The target is an SMI1/KNR4 family protein from Bacteroidales. Its binding site combines nonpolar patches on helices and loops with a stretch of strand and loop bearing aromatic and charged side chains.

Target sequence: MTAAQFVTAIREITPDESKFTKMPEGFAQIYLDELFIGNKSIHTNVEPENAIIDLMSNYDVSKLIIMIFSFNKSNELKETEPFTFFGWREAFPLAIHKATGEIVEIDWADDNCIVSYIAKDQQSYLDLLFALQENSLSTLFSDRQKWSTEQLAEIAGGSKYQPHLTDLLS

The starting design, a 70-residue minibinder: MFSEVVREIVELLDKRLEPYKKRPGHRIREGFEAYKRFIFIKFYRSLDDEDIREVQRLFAEYRERIDAIR

Predicted complex (target, then binder):
Amino acid sequence: MTAAQFVTAIREITPDESKFTKMPEGFAQIYLDELFIGNKSIHTNVEPENAIIDLMSNYDVSKLIIMIFSFNKSNELKETEPFTFFGWREAFPLAIHKATGEIVEIDWADDNCIVSYIAKDQQSYLDLLFALQENSLSTLFSDRQKWSTEQLAEIAGGSKYQPHLTDLLS
Amino acid sequence: MFSEVVREIVELLDKRLEPYKKRPGHRIREGFEAYKRFIFIKFYRSLDDEDIREVQRLFAEYRERIDAIR
């Protein structure tokens, strides 16, 4: 999905606080604060294929956390020749591989070492994040997964992008 | 002793600390906070009220262990 589609989709599925029964005090507020996506005064035209760049340039995602995935708090993205760093899987850096368009996890001790393949492109990464958020809500409110690990891998672009999901979800 | 579900949570948290011990970075606290919330959501509906209190106590203990890594 594009950046605008992703923002709309997240806002549409975000429940109000009254839906969080039986939760520890303060949990619902923290959970909902971490789904907040802010608006910016937007003047940057970004191609829809560059959905992560568009999202970070034109929206405030500094508070957004979906499961273990988050974005840089600063709009200043670290650049190396092969990679644009934009976010995190837990404590580990995520980048756009400039040559392939893939979303990859990079070894934090070696900026040239790909340690995991996350999604086939920027739009598929947003598709994956949205599906993960759907699973989070489904788990929380119904003890069910909407998407299997294999379905999430297909959303991300195929079986190449499954290993990190298996590690997270098993 | 812990319930079976709480014991499983402890095993996952211990496993998650190993990468942090090998490669401490400036994002360790934030990364672990996201992981513990994910774990809480994953097991939430399997926890009774006593388990929830024990998990909250464990999360506080692991936060201290994470802070000690730095």
């Amino acid at each position: 999905m594009t950046a605008a589609q992703f923002v709309t989709a997240i806002r549409e599925i975000t429940p109000d606080e009254s839906k969080f029964t039986k939760m520890p005090e303060g949990f619902a507020q923290i959970y909902l604060d971490e789904l907040f996506i802010g608006n910016k005064s937007i003047h940057t035209n970004v191609e829809p294929e560059n959905a992560i760049i568009d999202l970070m340039s034109n929206y405030d995602v500094s508070k957004l956390i979906i499961m273990i995935f988050s974005f840089n708090k600063s709009n200043e993205l670290k650049e190396t020749e092969p990679f644009t760093f934009f976010g995190w899987r837990e404590a580990f850096p995520l980048a756009i591989h400039k040559a392939t368009g893939e979303i990859v996890e990079i070894d934090w001790a070696d900026d040239n070492c790909i340690v995991s393949y996350i999604a086939k492109d920027q739009q598929s990464y947003l598709d994956l994040l949205f599906a993960l958020q759907e699973n989070s809500l489904s788990t929380l409110f119904s003890d069910r997964q909407k998407w299997s690990t294999e379905q999430l891998a297909e959303i991300a672009g195929g079986s190449k992008y499954q290993p990190h999901l298996t590690d997270l979800l098993s | 002793m812990f319930s079976e579900v709480v014991r499983e949570i402890v095993e996952l948290l211990d496993k998650r600390l190993e990468p942090y011990k090998k490669r401490p970075g400036h994002r360790i606290r934030e990364g672990f906070e996201a992981y513990k919330r994910f774990i809480f959501i994953k097991f939430y509906r399997s926890l009774d009220d006593e388990d929830i209190r024990e998990v909250q106590r464990l999360f506080a203990e692991y936060r201290e262990r994470i802070d000690a890594i730095r």

Every structure and every effect on binding described here is predicted by computation, not measured. Each step mutates the current lead, initially the starting design, and is compared with it.

## Step 1

Problem: Binder Arg16 forms salt bridges with target Glu90 and Asp167, while binder Arg27 rests against target Trp88 and Ala91. What does Arg16Ile/Arg27Val do?

Solution: The variant scores far below the starting design, and the model cannot place it reliably. Short hydrocarbon side chains probably lack the reach and polarity these sites need, though either mutation could be responsible.

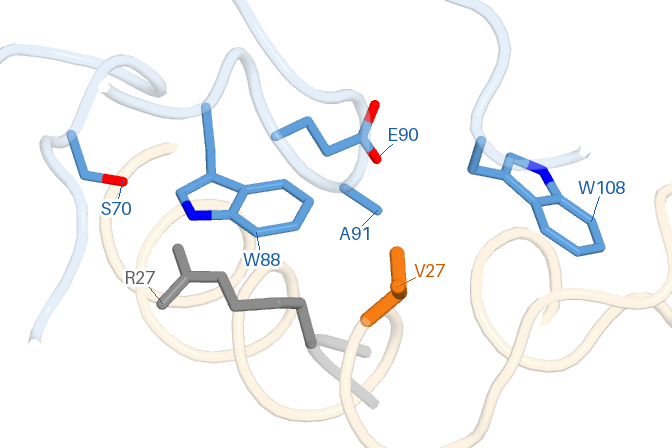
Arg27Val near target Trp88, Glu90 and Ala91, with the old side chain gray, the new one orange and target residues blue. Dashes in these pictures mark polar contacts in a single prediction; the text goes by what most predictions agree on, which may be fewer bonds.

## Step 2

Problem: Binder Ala34 grazes target Ile65, Met67 and Ile68, and binder Phe40 lies against target Pro24 and Phe27. How does Ala34Ser/Phe40Ala fare?

Solution: It is less likely to bind, by the model, and has no dependable pose. Both mutations plausibly weaken nonpolar packing, one by adding a hydroxyl and the other by removing a ring.

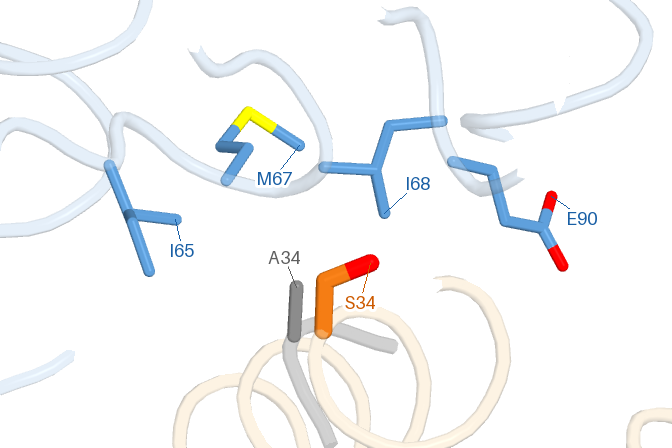
Ala34Ser beside target Ile65, Met67 and Ile68.

## Step 3

Problem: Binder Phe32 makes no lasting target contact, whereas Phe40 meets target Pro24 and Phe27. What follows from Phe32Met/Phe40His?

Solution: The result is far inferior by the score, with its placement uncertain. Histidine may be too polar for this patch, and changing Phe32 could also disturb the binder's own fold.

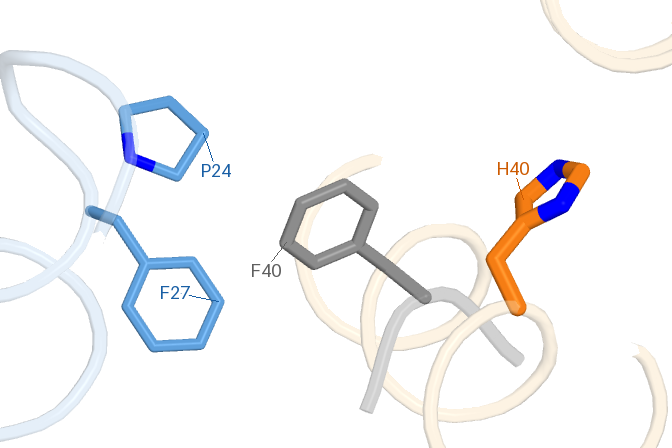
Phe40His with target Pro24 and Phe27.

## Step 4

Problem: Binder Gly25 only brushes target Trp108, and binder Arg45 leans on target Asp143. What is the effect of Gly25Thr/Arg45Leu?

Solution: The variant scores above the starting design and becomes the current lead. Thr25 hydrogen-bonds to the backbone of target Ala91 and touches Phe92, while Leu45 meets target Ser142 and Asp143. Binder Arg23 also gains a salt bridge to target Asp107. A better-anchored loop may help, but the mutations share the credit.

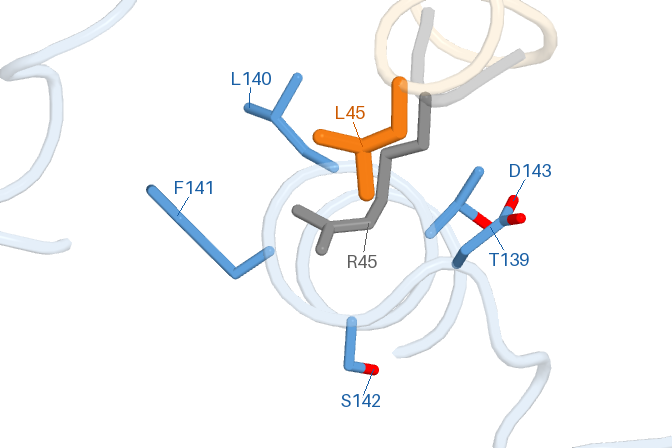
Arg45Leu near target Leu140, Ser142 and Asp143.

## Step 5

Problem: Binder Arg16 pairs with target Glu90 and Asp167, and binder Thr25 engages target Ala91 and Phe92. How does the conservative Arg16Lys/Thr25Asn compare?

Solution: It scores below the current lead. Lys16 keeps only the Glu90 salt bridge. Asn25 retains the backbone hydrogen bond but trades target Phe92 for Trp108, and binder Arg23 loses its hydrogen bond to target Ile106. The loop may sit less snugly without threonine's methyl group.

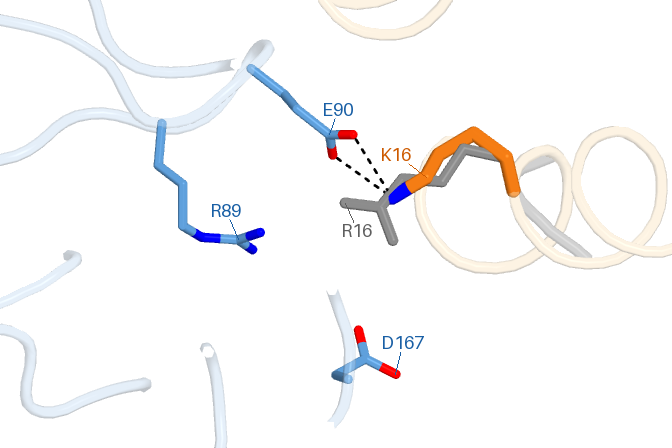
Arg16Lys among target Arg89, Glu90 and Asp167.

## Step 6

Problem: Binder Arg27 now hydrogen-bonds to target Ser70 and contacts Trp88 and Ala91, close to the like-charged Lys73. Binder Ile52 scarcely reaches target Pro24. What does Arg27Leu/Ile52Met bring?

Solution: The design is inferior by the score. Leu27 keeps only target Trp88, and Met52 remains peripheral. Any relief of charge repulsion seems to be outweighed by lost contacts, including those of binder Arg23 with target Glu105 and Ile106.

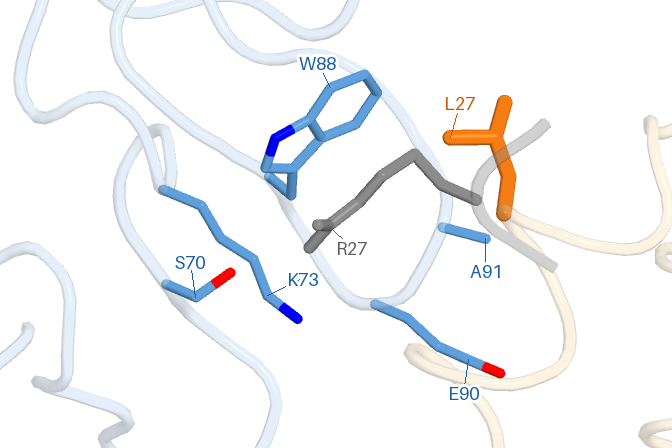
Arg27Leu near target Ser70, Lys73 and Trp88.

## Step 7

Problem: Binder Arg16 bridges target Glu90 and Asp167 but lies near the positive Arg89, and binder Pro19 touches target Phe92. Where does Arg16Gln/Pro19Glu land?

Solution: It scores about level with the current lead, which is kept. Gln16 hydrogen-bonds to target Glu90, and Glu19 still touches Phe92. A neutral hydrogen-bond donor apparently can serve at position 16, perhaps because losing the salt bridges also removes the repulsion.

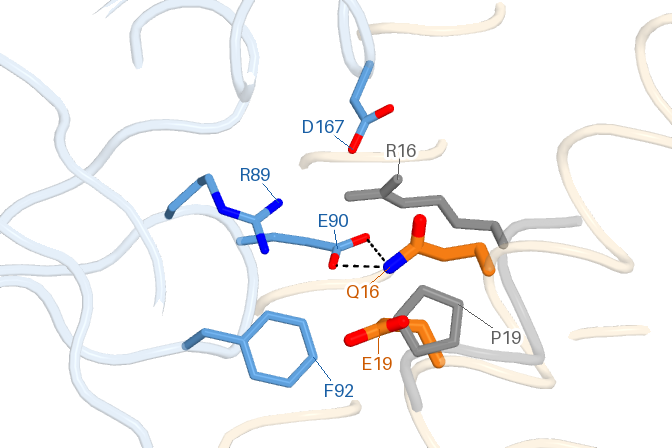
Arg16Gln and Pro19Glu with target Arg89, Glu90, Phe92 and Asp167.

## Step 8

Problem: Binder Lys15 makes glancing contact with target Asp167, while Arg27 reaches target Ser70, Trp88 and Ala91. What happens with Lys15His/Arg27Leu?

Solution: By the model, this variant is much less likely to bind, and no clear pose emerges. The drop exceeds that seen with Leu27 in step 6, hinting that Lys15's charge near target Asp167 may be useful.

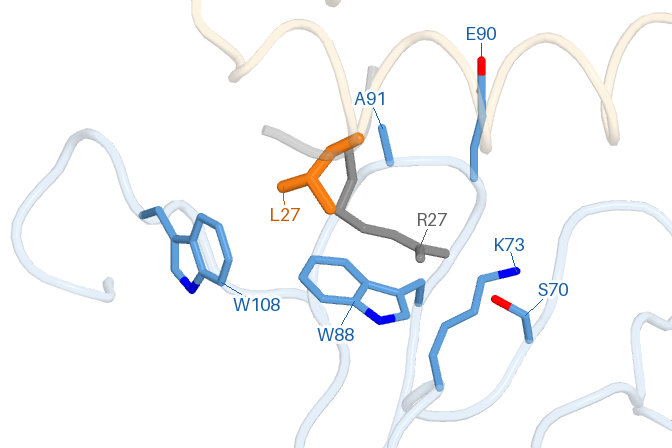
Arg27Leu with target Ser70, Trp88 and Ala91.

## Step 9

Problem: Binder Thr25 contacts target Ala91 and Phe92, and binder Phe38 sits against target Met67, Leu168 and Leu169. How does Thr25Glu/Phe38Met perform?

Solution: It scores far below the current lead and cannot be positioned with confidence. Methionine preserves nonpolar character, so one plausible cause is the new negative charge near the target's acidic Glu90, Glu105 and Asp107.

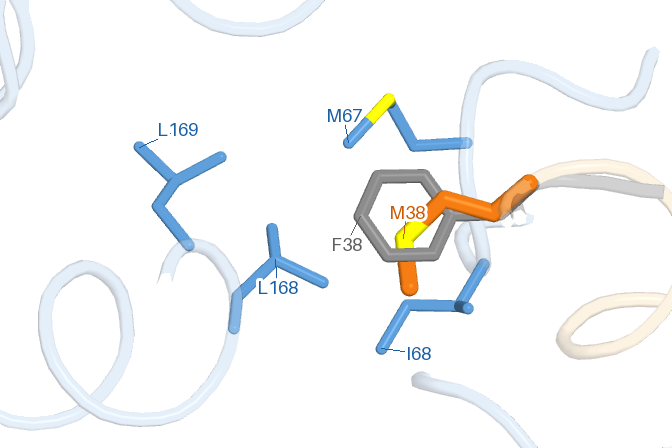
Phe38Met beside target Met67, Ile68, Leu168 and Leu169.

## Step 10

Problem: Binder Arg16 and Tyr35 both contact target Glu90. What comes of Arg16Leu/Tyr35Glu?

Solution: The variant is far inferior by the score, without a trustworthy pose. Leucine cannot hydrogen-bond through its side chain, and Glu35 would bring a like charge toward target Glu90, so both may leave that carboxylate poorly accommodated.

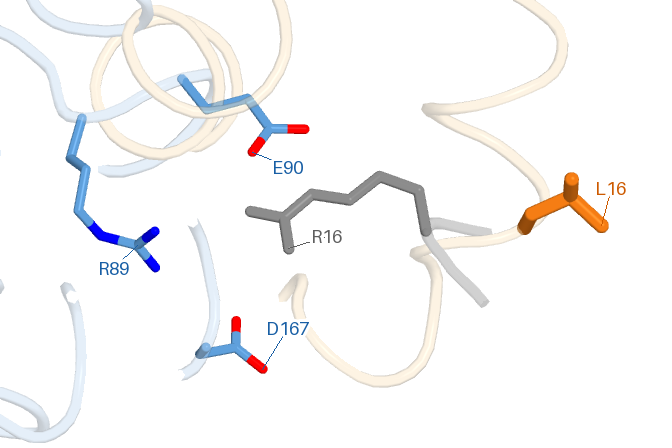
Arg16Leu, overlaid on the earlier design's pose, with target Arg89, Glu90 and Asp167.

## Step 11

Problem: Binder Ala34 sits loosely by target Ile65, Met67 and Ile68, and binder Lys42 skims target Thr139, Asp143 and Leu169. What does Ala34Ile/Lys42Arg do?

Solution: The design is more likely to bind, by the model, and becomes the current lead. Ile34 nestles against target Ile65 and Ile68, and Arg42 hydrogen-bonds to the backbone of target Ser170. Filling the nonpolar gap and extending a polar side chain could each contribute.

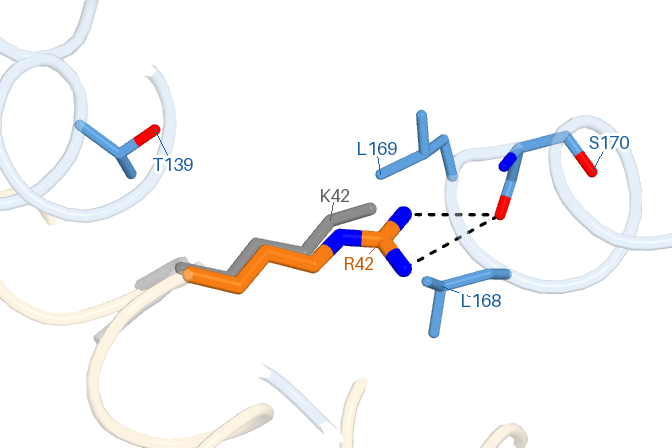
Lys42Arg near target Thr139, Leu169 and Ser170.

## Step 12

Problem: Binder Arg27 hydrogen-bonds to target Ser70 and the Glu90 backbone. Binder Tyr44 hydrogen-bonds to the backbone of target Lys22 and touches Met23 and Leu140. How does Arg27Ile/Tyr44Trp compare?

Solution: It scores below the current lead. Ile27 adds target Trp108 and Trp44 adds target Pro24, but neither keeps its hydrogen bonds. Binder Thr25 also loses its bond to target Ala91, suggesting a less well-seated loop.

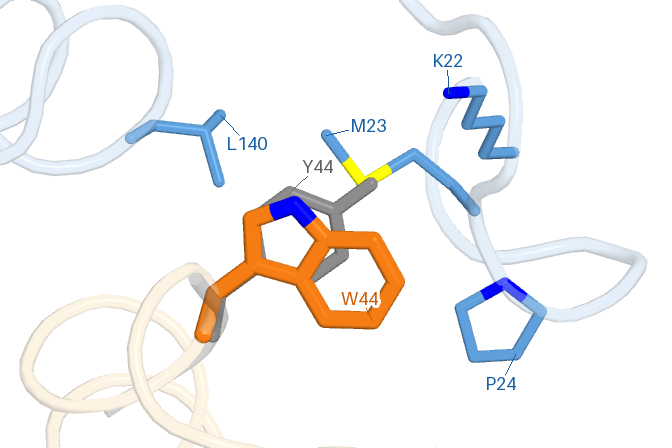
Tyr44Trp with target Lys22, Met23, Pro24 and Leu140.

## Step 13

Problem: Binder Arg27 spans target Ser70, Trp88, Glu90 and Ala91, while binder Gly31 just meets the last two. What results from Arg27His/Gly31Tyr?

Solution: This variant is far less likely to bind, by the model, which finds no convincing pose. Glycine probably lets the binder's helix approach the target loop closely, leaving little room for a tyrosine ring.

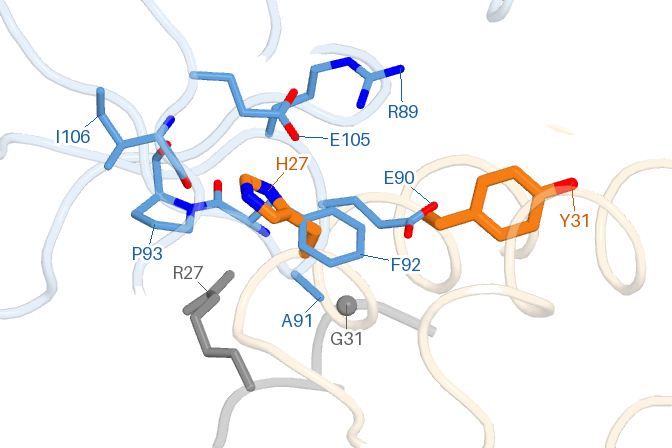
Arg27His and Gly31Tyr, overlaid on the earlier design's pose, near target Glu90, Ala91 and Phe92.

## Step 14

Problem: Binder Pro19 touches target Phe92, and binder Ile34 contacts target Ile65 and Ile68. What is the outcome of Pro19Phe/Ile34Ala?

Solution: The design is far inferior by the score. Phe19 still meets target Phe92, but Ala34 only grazes Met67 and Ile68, and binder Arg16, Arg23 and His26 lose packing. Reopening the gap at 34 probably costs something, though the bulky Phe19 may contribute too.

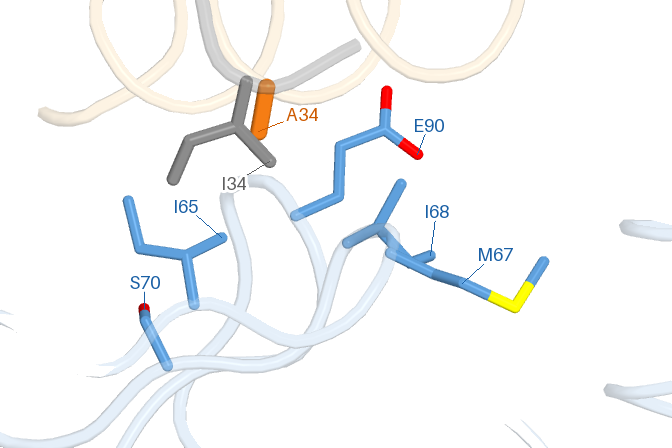
Ile34Ala beside target Ile65, Met67 and Ile68.

## Step 15

Problem: Binder Tyr20 hydrogen-bonds to target Glu90 and lies against Ala91 and Phe92. Binder Phe38 covers target Met67, Ile68 and Leu168. How does Tyr20Leu/Phe38Val fare?

Solution: It scores far below the current lead. Leu20 makes no persistent target contact, and Val38 falls short of target Leu168. Both replacements seem too short, and leucine also lacks tyrosine's hydroxyl.

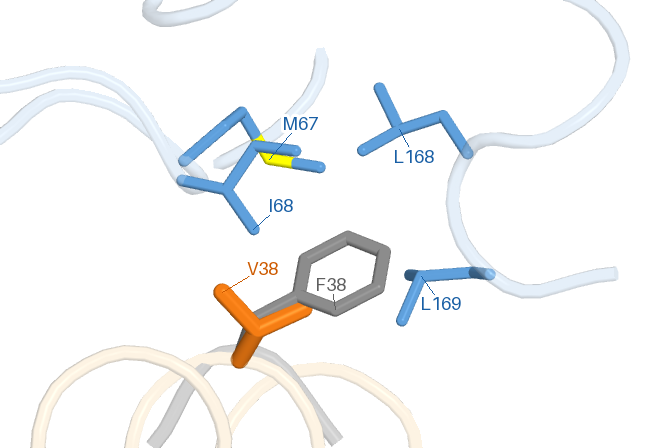
Phe38Val with target Met67, Ile68 and Leu168.

## Step 16

Problem: Binder Arg27 contacts target Ser70, Trp88, Glu90 and Ala91, and Phe38 contacts target Met67, Ile68 and Leu168. What does Arg27His/Phe38Met do?

Solution: The score is essentially unchanged, and the current lead stays. His27 loses the hydrogen bonds but keeps target Trp88 and Ala91, while Met38 keeps all of phenylalanine's partners. This tolerance casts suspicion on Thr25Glu in step 9 and Gly31Tyr in step 13, although neither was tested alone.

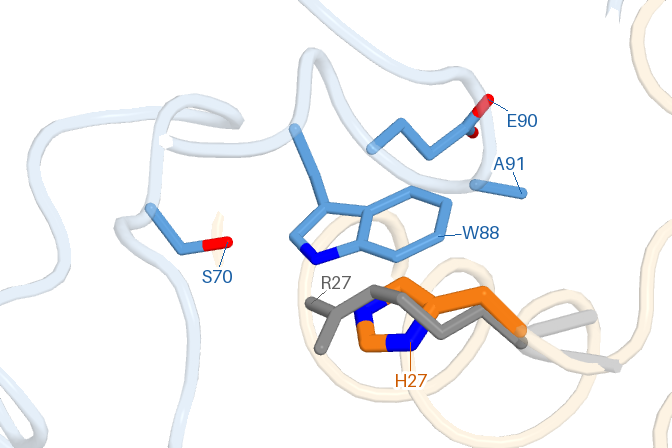
Arg27His near target Ser70, Trp88, Glu90 and Ala91.

## Step 17

Problem: Binder Ile41 meets target Phe27, Tyr31 and Leu140. Binder Tyr44 touches target Lys22, Met23 and Leu140, hydrogen-bonding to the Lys22 backbone. What follows from Ile41Thr/Tyr44Leu?

Solution: The variant is superior by the score and becomes the current lead. Thr41 keeps the same partners, while Leu44 gives up the hydrogen bond and settles against target Met23, Pro24 and Phe27. The smaller pair may fit this nonpolar patch more closely.

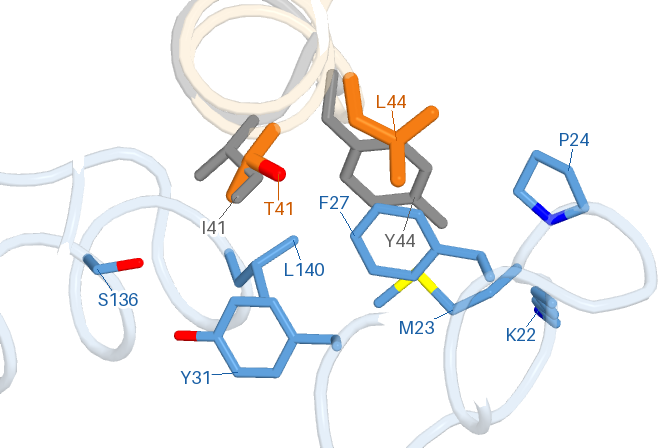
Ile41Thr and Tyr44Leu among target Met23, Pro24, Phe27, Tyr31 and Leu140.

## Step 18

Problem: Binder Glu30 forms a salt bridge with target Lys73, and binder Leu44 contacts target Met23, Pro24 and Phe27. How does Glu30Pro/Leu44Tyr compare?

Solution: It is less likely to bind, by the model. Pro30 loses steady contact with the target and may strain its helix. Tyr44 hydrogen-bonds to the backbone of target Lys22 and Met23 but leaves Phe27. This fits a preference for leucine at 44 without isolating it.

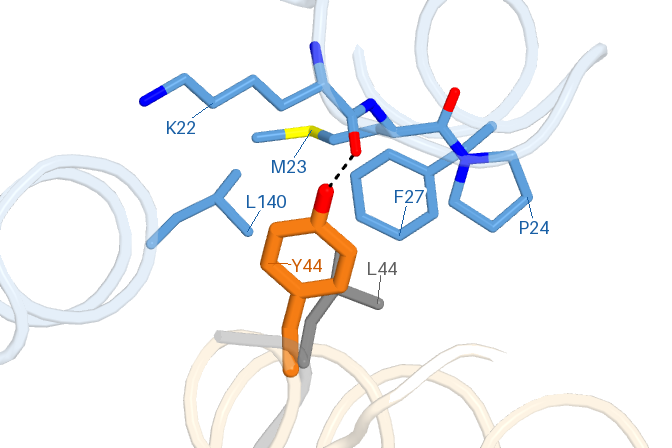
Leu44Tyr with target Lys22, Met23, Pro24 and Phe27.

## What the target wants

The best design comes from step 17 and carries Gly25Thr/Ala34Ile/Ile41Thr/Lys42Arg/Tyr44Leu/Arg45Leu. It scores far above the starting design, and its predicted interface is confident.

Final sequence: MFSEVVREIVELLDKRLEPYKKRPTHRIREGFEIYKRFIFTRFLLSLDDEDIREVQRLFAEYRERIDAIR

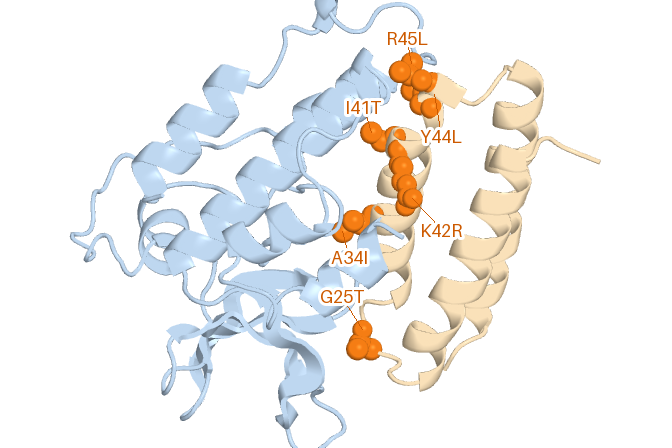
The whole final complex, with the target pale blue, the binder pale orange and side chains that differ from the start as orange spheres.

Because mutations came in pairs, single-position preferences are inferences. Along the binder's second helix, the predictions favor well-fitted nonpolar side chains: isoleucine at 34 against target Ile65 and Ile68, phenylalanine or methionine at 38 reaching target Leu168, and phenylalanine at 40 against target Pro24 and Phe27. They also favor Thr41 with Leu44 beside target Phe27, and Leu45 along target Leu140 to Asp143. Arg42 belongs to a favorable pair, but its hydrogen bond is not seen in the final model.

Around target Trp88 to Phe92, the predictions favor polar groups combined with packing: arginine or glutamine at binder position 16, tyrosine at 20, threonine at 25, and arginine or histidine at 27. Binder Lys15, Arg23, Glu30 and Arg37 supply salt bridges to target Asp167, Glu105, Lys73 and Glu34, respectively.

The predictions argue against aliphatic side chains at binder positions 16, 20 and 27, glutamate at 25 or 35, bulk at 31, and small or polar replacements at 34, 38 and 40.